# Mutating an antibody Fv against a Bacillus DUF3908 protein

The target was a DUF3908 family protein from Bacillus, possibly a single domain of it. Its binding site combined loops and helices bearing hydrophobic, polar and charged side chains.

Target sequence: MEEFKNYFGMYNIFNETHFYYSKLESLFDEFIKENEIKLVYSKKPFDPENAEHYFFLESGELVVVKIEGEHNTIEFSDSKIVGKKLEYSGVRKASLTITFENGREIEFNSADCNEAHEVRYVELIKNMYKTV

Starting antibody Fv: VH: QVQLVQSGAEVKKPGASVKVSCKASGYTYTGYVIHWVRQAPGQGLEWMGRIVFDDGDTKYAPRLQDRVTMTRDTSTSTVYMELSSLRSEDTAVYYCASNYGIEAYWGQGTTVTVSS VL: DVVMTQSPLSLPVTLGQPASISCKSSQSLQNSYGNNYLNWFQQRPGQSPRRLIYQGEFRSPGVPDRFSGSGSGTDFTLKISRVEAEDVGVYYCLQDYTEPLLFGQGTRLEIK

The predicted pose of the binder on its target:
Amino acid sequence: MEEFKNYFGMYNIFNETHFYYSKLESLFDEFIKENEIKLVYSKKPFDPENAEHYFFLESGELVVVKIEGEHNTIEFSDSKIVGKKLEYSGVRKASLTITFENGREIEFNSADCNEAHEVRYVELIKNMYKTV
Amino acid sequence: QVQLVQSGAEVKKPGASVKVSCKASGYTYTGYVIHWVRQAPGQGLEWMGRIVFDDGDTKYAPRLQDRVTMTRDTSTSTVYMELSSLRSEDTAVYYCASNYGIEAYWGQGTTVTVSS
Amino acid sequence: DVVMTQSPLSLPVTLGQPASISCKSSQSLQNSYGNNYLNWFQQRPGQSPRRLIYQGEFRSPGVPDRFSGSGSGTDFTLKISRVEAEDVGVYYCLQDYTEPLLFGQGTRLEIK
């Protein structure tokens, strides 16, 4: 939770996380509060219409929160991770594909945020590979 | 696409008040924050305060807090900045500014001239 | 309150040469997680300001890569690797760590 708040900032002007991030935090208090969050990863975190937040829980569950303007989707999955493939090149490019027991695949890419955050996202992806 | 459109130029006498509007469009949520920043001729930028559109919560710069009031009209998506007890030093261009995602948006500016 | 100091206040630069602008705060703008609440804005003549850099180092969308931000805590730098004619204007740093928000005095960049 603190990493999520830190990642976007809370209500600061000009770099402020917008209202929907605060509403998302409130949704966590309601729906995820009982679980410990192991790792957070976001795709398009600064896009208020298309953000996707991936919460890997200590329980082994995955929670995916999708933001579509004021419409939100929360999806829980208890499917086990059965494979992971990390590819990386230099300091700006990395891709992690996670394969789940139910056949689902999710790709995490250093381009998932924007050009300014590619180096930081490579580190996030490498950490995810080590942690999940 | 977010757009901030401000009211037109104002000419006022010392001691009067001015109320500048900023109409916001293009937000997909109502919790956005509108900041007011002014710039006297040939001078730098001065933050005046901000209002949260959703609940009307305000914070003002300490130097101005006794003269500035910010309000909003939810039916028109418009924010107002009112500055009272005008002085010649209040002659400036007044901007509203806000974020949407990571992008910063500014109004076109409203020139307020205070002269006797 | 936080005091923001920019230097230089006037910066004449030859086209194609680098430029560097310093911004210093009277107290740290870095939170306990290492985020720096420092922004750089550009104001071209006759225009509203636009944000170039947020969180001390990240370019806003659409900002050319010749602009870069660096520094942490109390000392921050904006660099332009090769100044172009369109870069003429005034550059401001802004702290958004705490309210009231405070701009630096501005640095006027001119082509000599």

Residues are numbered sequentially along each chain, not by an antibody convention. All structures and outcomes here were computed by a structure prediction model, and real binding may differ.

At the start, both antibody chains met target F14. The heavy chain also reached target E16, F19, F46, P48 and E49, while the light chain extended toward target N6 and H117. Each design was made from, and compared with, the best one so far, called the template.

## Design 1: heavy-chain G31D and A104L

Heavy-chain G31, in CDR-H1, only grazed target F19, and heavy-chain A104, in CDR-H3, had no consistent target contact. Mutating them to aspartate and leucine was predicted to be advantageous, and this design became the template.

Heavy-chain D31 hydrogen-bonded to target S22, and heavy-chain L104 reached target F14. Light-chain N35 and R51 also gained contact with target M10 and I13, respectively. The longer side chains probably filled unused space, although their contributions could not be separated.

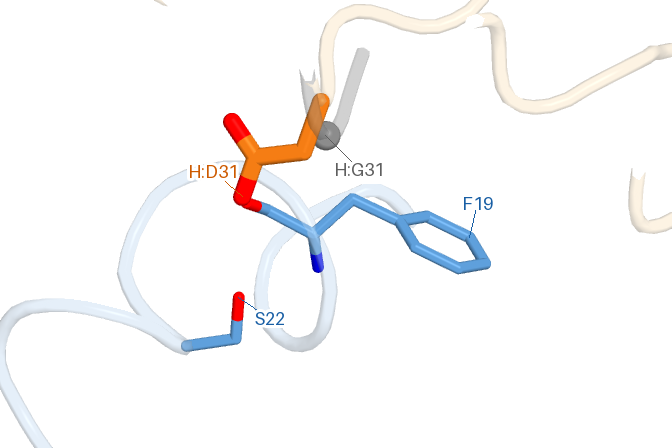
Heavy-chain G31D beside target F19 and S22, with the old side chain gray, the new one orange and target residues blue. In every panel, a dashed line is a polar contact in that particular model; a bond that most other predictions lack is treated as absent in the text.

## Design 2: heavy-chain D55N and I102L, light-chain S60A

Heavy-chain I102, in CDR-H3, rested against target F46. Neither heavy-chain D55 in CDR-H2 nor light-chain S60 in CDR-L2 steadily touched the target. Together, the mutations were predicted to be advantageous, and all were carried forward.

Heavy-chain L102 touched target I13 as well as F46, while the other mutated residues still made no steady contact. Light-chain R51 lost target I13, and heavy-chain D31 gained a salt bridge to target K23. Leucine branches farther from the backbone than isoleucine and may have fitted this hydrophobic patch better, but it was not tested alone.

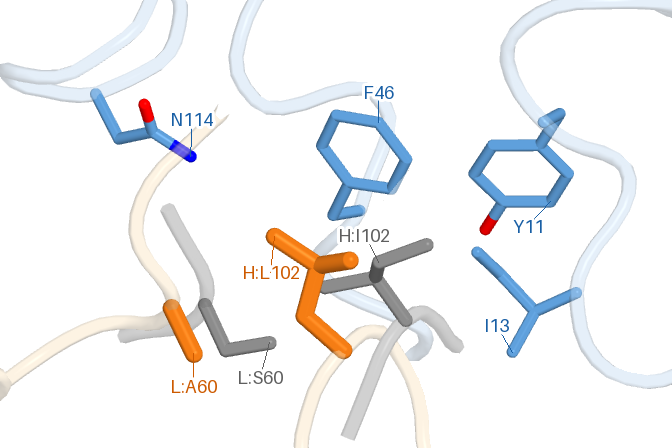
Heavy-chain I102L and light-chain S60A, with target Y11, I13, F46 and N114.

## Design 3: heavy-chain H35S

In CDR-H1, heavy-chain H35 lay against target F14 and hydrogen-bonded to target E16. Serine here was predicted to be damaging, so the template kept histidine.

Serine still touched target F14 but lost the bond to E16, as did heavy-chain N99. Light-chain F41 parted from target F14, and the salt bridge to target K23 disappeared, although light-chain Y33 gained target E2. Serine was probably too short to replace a ring that supplied both packing surface and a hydrogen-bond donor.

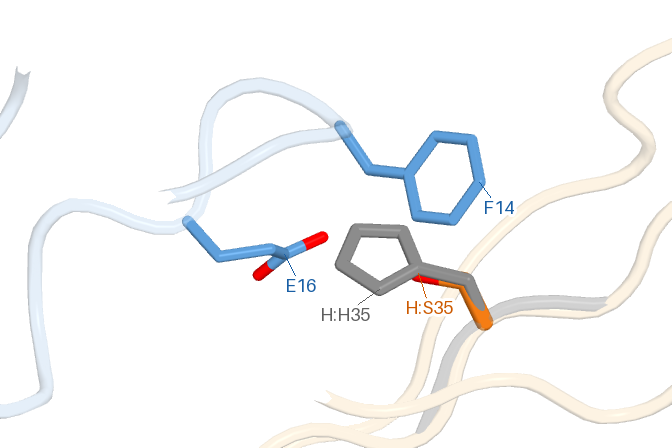
Heavy-chain H35S near target F14 and E16, with the old binder superimposed on the new pose.

## Design 4: light-chain T98N

Light-chain T98, in CDR-L3, made only glancing contact with target N15. The change to asparagine was predicted to be advantageous and entered the template.

Asparagine touched target N15 just as lightly, but heavy-chain N99 now packed against target F14. The benefit may have been indirect, since the local contacts did not explain it.

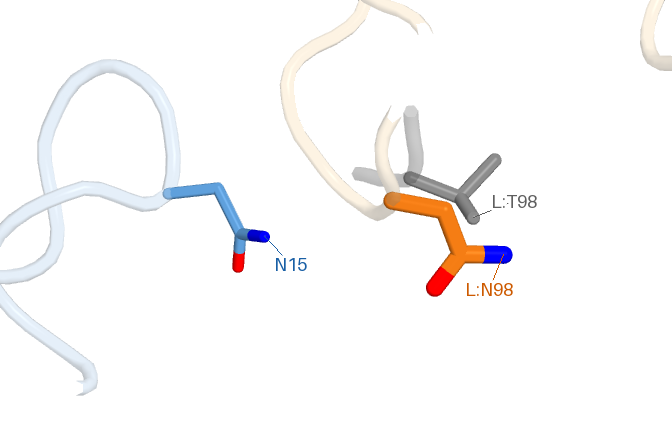
Light-chain T98N next to target N15.

## Design 5: light-chain G56A

Light-chain G56, in CDR-L2, had no persistent contact with the target. Alanine was predicted to be advantageous, giving a new template.

No new contact accounted for this result. Alanine restricts the backbone more than glycine and might have steadied the loop between light-chain Y54 and F58, both of which touched the target.

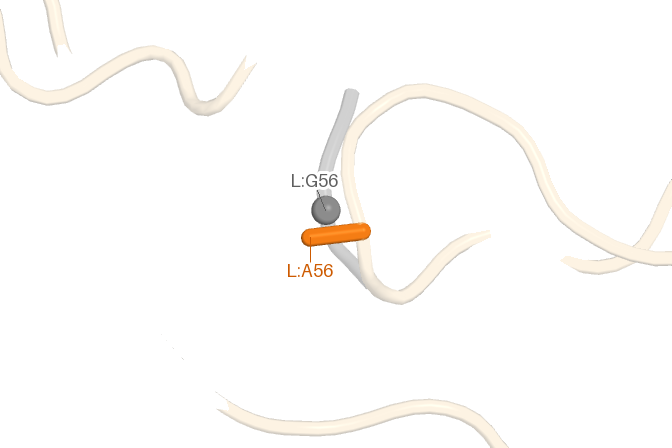
Light-chain G56A, with no target residue near enough to be drawn.

## Design 6: light-chain L101M

Light-chain L101, in CDR-L3, packed against target F14. Replacing it with methionine was predicted to be strongly damaging, and leucine stayed.

Methionine still met target F14, but heavy-chain L102 lost target I13, and light-chain Y54 lost its hydrogen bond to target N114. Hydrophobicity alone seemed insufficient: leucine's compact, branched shape may have helped seat the target loop.

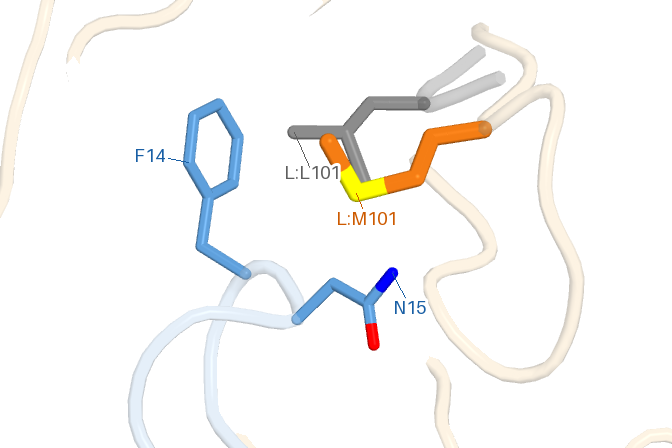
Light-chain L101M with target F14 and N15.

## Design 7: heavy-chain Y29N

The ring of heavy-chain Y29, in CDR-H1, leaned on target P48 and G69. The mutation was predicted to be damaging and was not kept.

Asparagine merely brushed target G69 and E70 and no longer reached P48. A small amide probably could not replace the broad surface that an aromatic ring offers to proline and glycine.

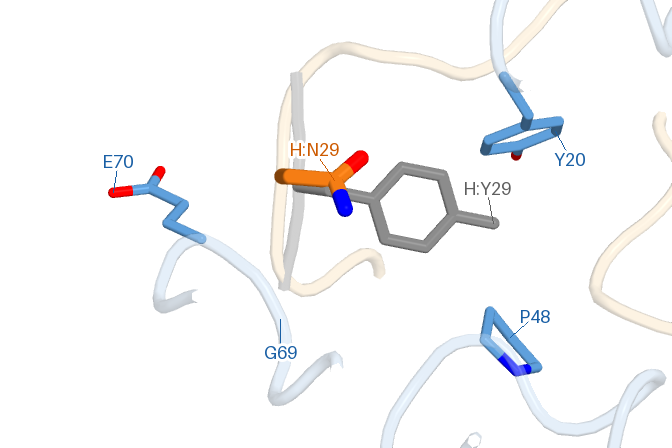
Heavy-chain Y29N among target Y20, P48, G69 and E70.

## Design 8: heavy-chain L104F, light-chain F58P

Heavy-chain L104 touched target F14, while light-chain F58, in CDR-L2, covered target M10, A116 and H117. This pair of mutations was predicted to be severely damaging, leaving the template unchanged.

The antibody could not be placed reliably on the target, so no new contacts could be assigned. Phenylalanine might have crowded target F14, while proline removed an aromatic surface and might have distorted CDR-L2. Either or both could have been responsible.

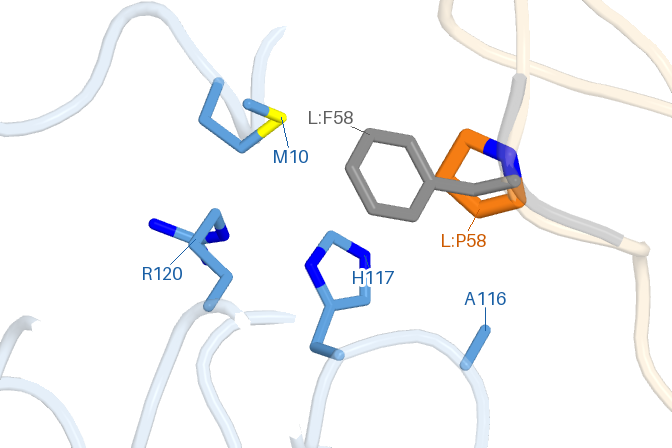
Light-chain F58P, overlaid on the template's pose, with target M10, A116, H117 and R120.

## Design 9: heavy-chain V33F, light-chain D96E

Heavy-chain V33, in CDR-H1, contacted target E16 and F19. Light-chain D96, in CDR-L3, touched target F14 and hydrogen-bonded to its backbone. Enlarging both was predicted to be highly damaging, and neither mutation was retained.

Those contacts survived, light-chain E96 added target I13, and light-chain Q55 bonded to the backbone of target N12. However, heavy-chain Y100 stopped packing against target E49, and light-chain Y54 lost its bond to target N114. The extra bulk may have shifted the antibody at the expense of contacts elsewhere.

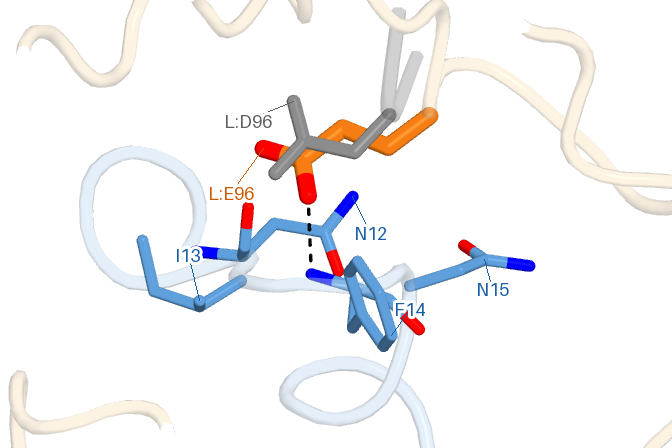
Light-chain D96E alongside target N12, I13, F14 and N15.

## Design 10: heavy-chain T28R, N99S and L102Q

Heavy-chain T28, in CDR-H1, touched target E49 and shared a backbone hydrogen bond with target E70. In CDR-H3, heavy-chain N99 met target F14 and bonded to E16, and heavy-chain L102 covered target I13 and F46. The combination was predicted to be strongly damaging and was discarded.

Arginine formed a salt bridge with target E49 but lost the E70 bond. Serine kept the bond to target E16 and touched I13 instead of F14. Glutamine bonded to target N114 and the F46 backbone but lost I13. Other losses included the bond from light-chain Y37 to the backbone of target G9. The new polar interactions apparently did not repay the disruption, though no single mutation could be blamed.

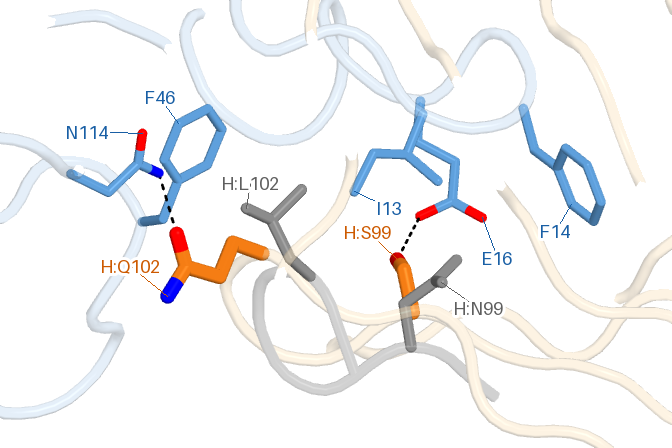
Heavy-chain L102Q and N99S with target I13, F14, E16, F46 and N114.

## Design 11: heavy-chain N99P, light-chain Y33N

Heavy-chain N99 packed against target F14 and E16, hydrogen-bonding to the latter, and light-chain Y33, in CDR-L1, lay on target N6. These mutations were predicted to be very damaging, so the template stood.

Both new residues preserved their packing, but proline, which cannot donate a hydrogen bond, lost the link to target E16. Contacts elsewhere with target I13, E49 and N114 also disappeared. Proline may have reshaped CDR-H3, although the light-chain mutation could have contributed.

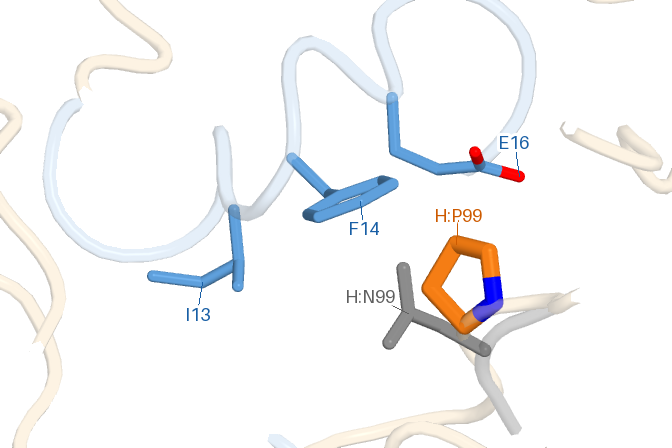
Heavy-chain N99P beside target I13, F14 and E16.

## Design 12: light-chain Y33S, R59N and Y97R

Light-chain Y33 rested on target N6, whereas light-chain R59 in CDR-L2 and Y97 in CDR-L3 only skimmed target A116 and N15, respectively. Predicted to be damaging, this design was set aside.

Serine kept contact with target N6 and added a hydrogen bond, while the other positions remained marginal. The contacts did not explain the decline.

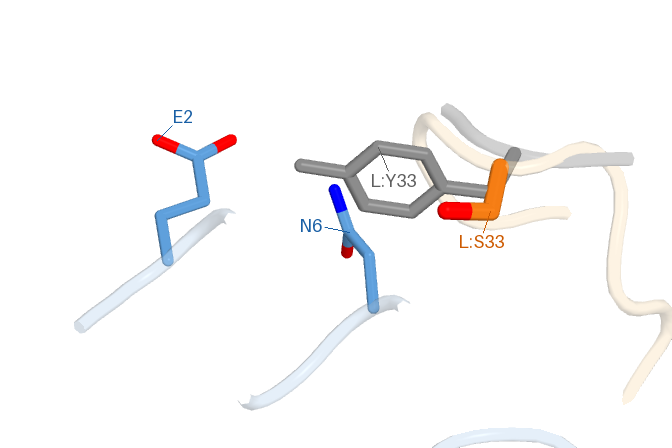
Light-chain Y33S with target E2 and N6.

## Design 13: heavy-chain L102E, light-chain N31D and L101Y

Heavy-chain L102 lay against target I13 and F46, and light-chain L101 against target F14. Light-chain N31, in CDR-L1, had no stable contact in the template. Mutating all three was predicted to be severely damaging, and none of the changes was adopted.

Glutamate kept target F46 and bonded to N114 but lost I13. Tyrosine touched target F14 and N15, and aspartate made no steady contact. Elsewhere, new bonds to target N6 and the I13 backbone came with losses at G9, M10 and E49. A charge in a hydrophobic patch and a bulky ring beside target F14 were both plausible causes.

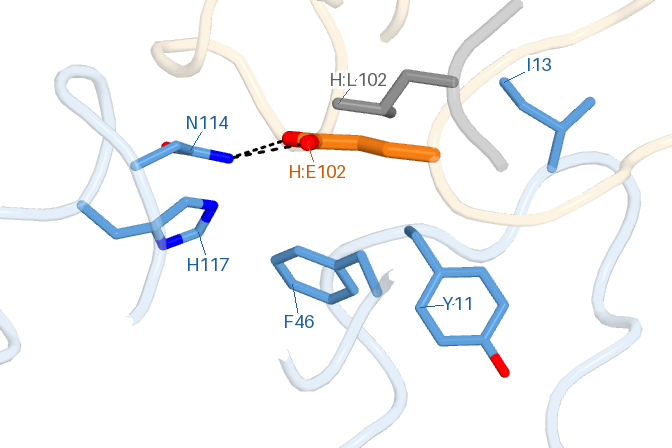
Heavy-chain L102E among target Y11, I13, F46, N114 and H117.

## Design 14: heavy-chain R50Y

Heavy-chain R50, in CDR-H2, lightly touched target F19. Tyrosine in its place was predicted to be strongly damaging, and arginine was retained.

Tyrosine had no consistent target contact. Heavy-chain L102 lost target I13, and light-chain Y54 lost target F46 and N114. These losses suggested that arginine supported the arrangement of the binding loops, or that tyrosine disturbed it.

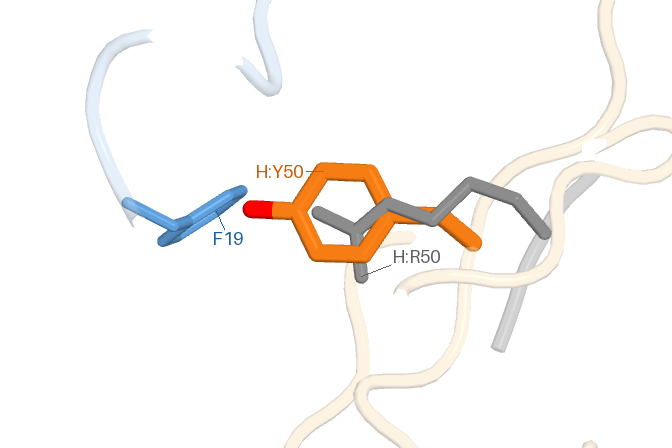
Heavy-chain R50Y near target F19.

## The resulting antibody and what the predictions favored

Design 5 was the best overall. It carried heavy-chain G31D, D55N, I102L and A104L with light-chain G56A, S60A and T98N, a set predicted to be highly advantageous relative to the start, with a confidently modelled interface.

Final sequence: VH: QVQLVQSGAEVKKPGASVKVSCKASGYTYTDYVIHWVRQAPGQGLEWMGRIVFDNGDTKYAPRLQDRVTMTRDTSTSTVYMELSSLRSEDTAVYYCASNYGLELYWGQGTTVTVSS VL: DVVMTQSPLSLPVTLGQPASISCKSSQSLQNSYGNNYLNWFQQRPGQSPRRLIYQAEFRAPGVPDRFSGSGSGTDFTLKISRVEAEDVGVYYCLQDYNEPLLFGQGTRLEIK

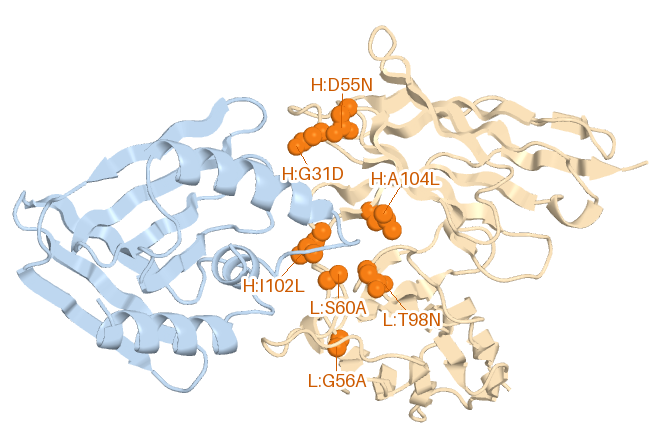
The whole final complex, with the target pale blue, the binder pale orange and side chains that differ from the start as orange spheres.

The predictions favored a close hydrophobic fit around target F14, built from heavy-chain L104 and light-chain F41, L94 and L101, with heavy-chain L102 covering target I13 and F46. They also favored hydrogen-bonding side chains beside this core: heavy-chain H35 and N99 for target E16, and light-chain D96 for the target F14 backbone. Aromatic residues carried much of the surrounding interface, with heavy-chain Y29 and Y100 at target P48, and light-chain Y54 and F58 at target H117.

The predictions disfavored shortening heavy-chain Y29 or H35, and placing methionine at light-chain 101 or tyrosine at heavy-chain 50. Less certainly, because the mutations came in groups, they argued against extra bulk around the core, polar residues at heavy-chain 102 and proline at contacting loop positions. An added hydrogen bond or salt bridge did not rescue designs that lost established packing across the modelled interface.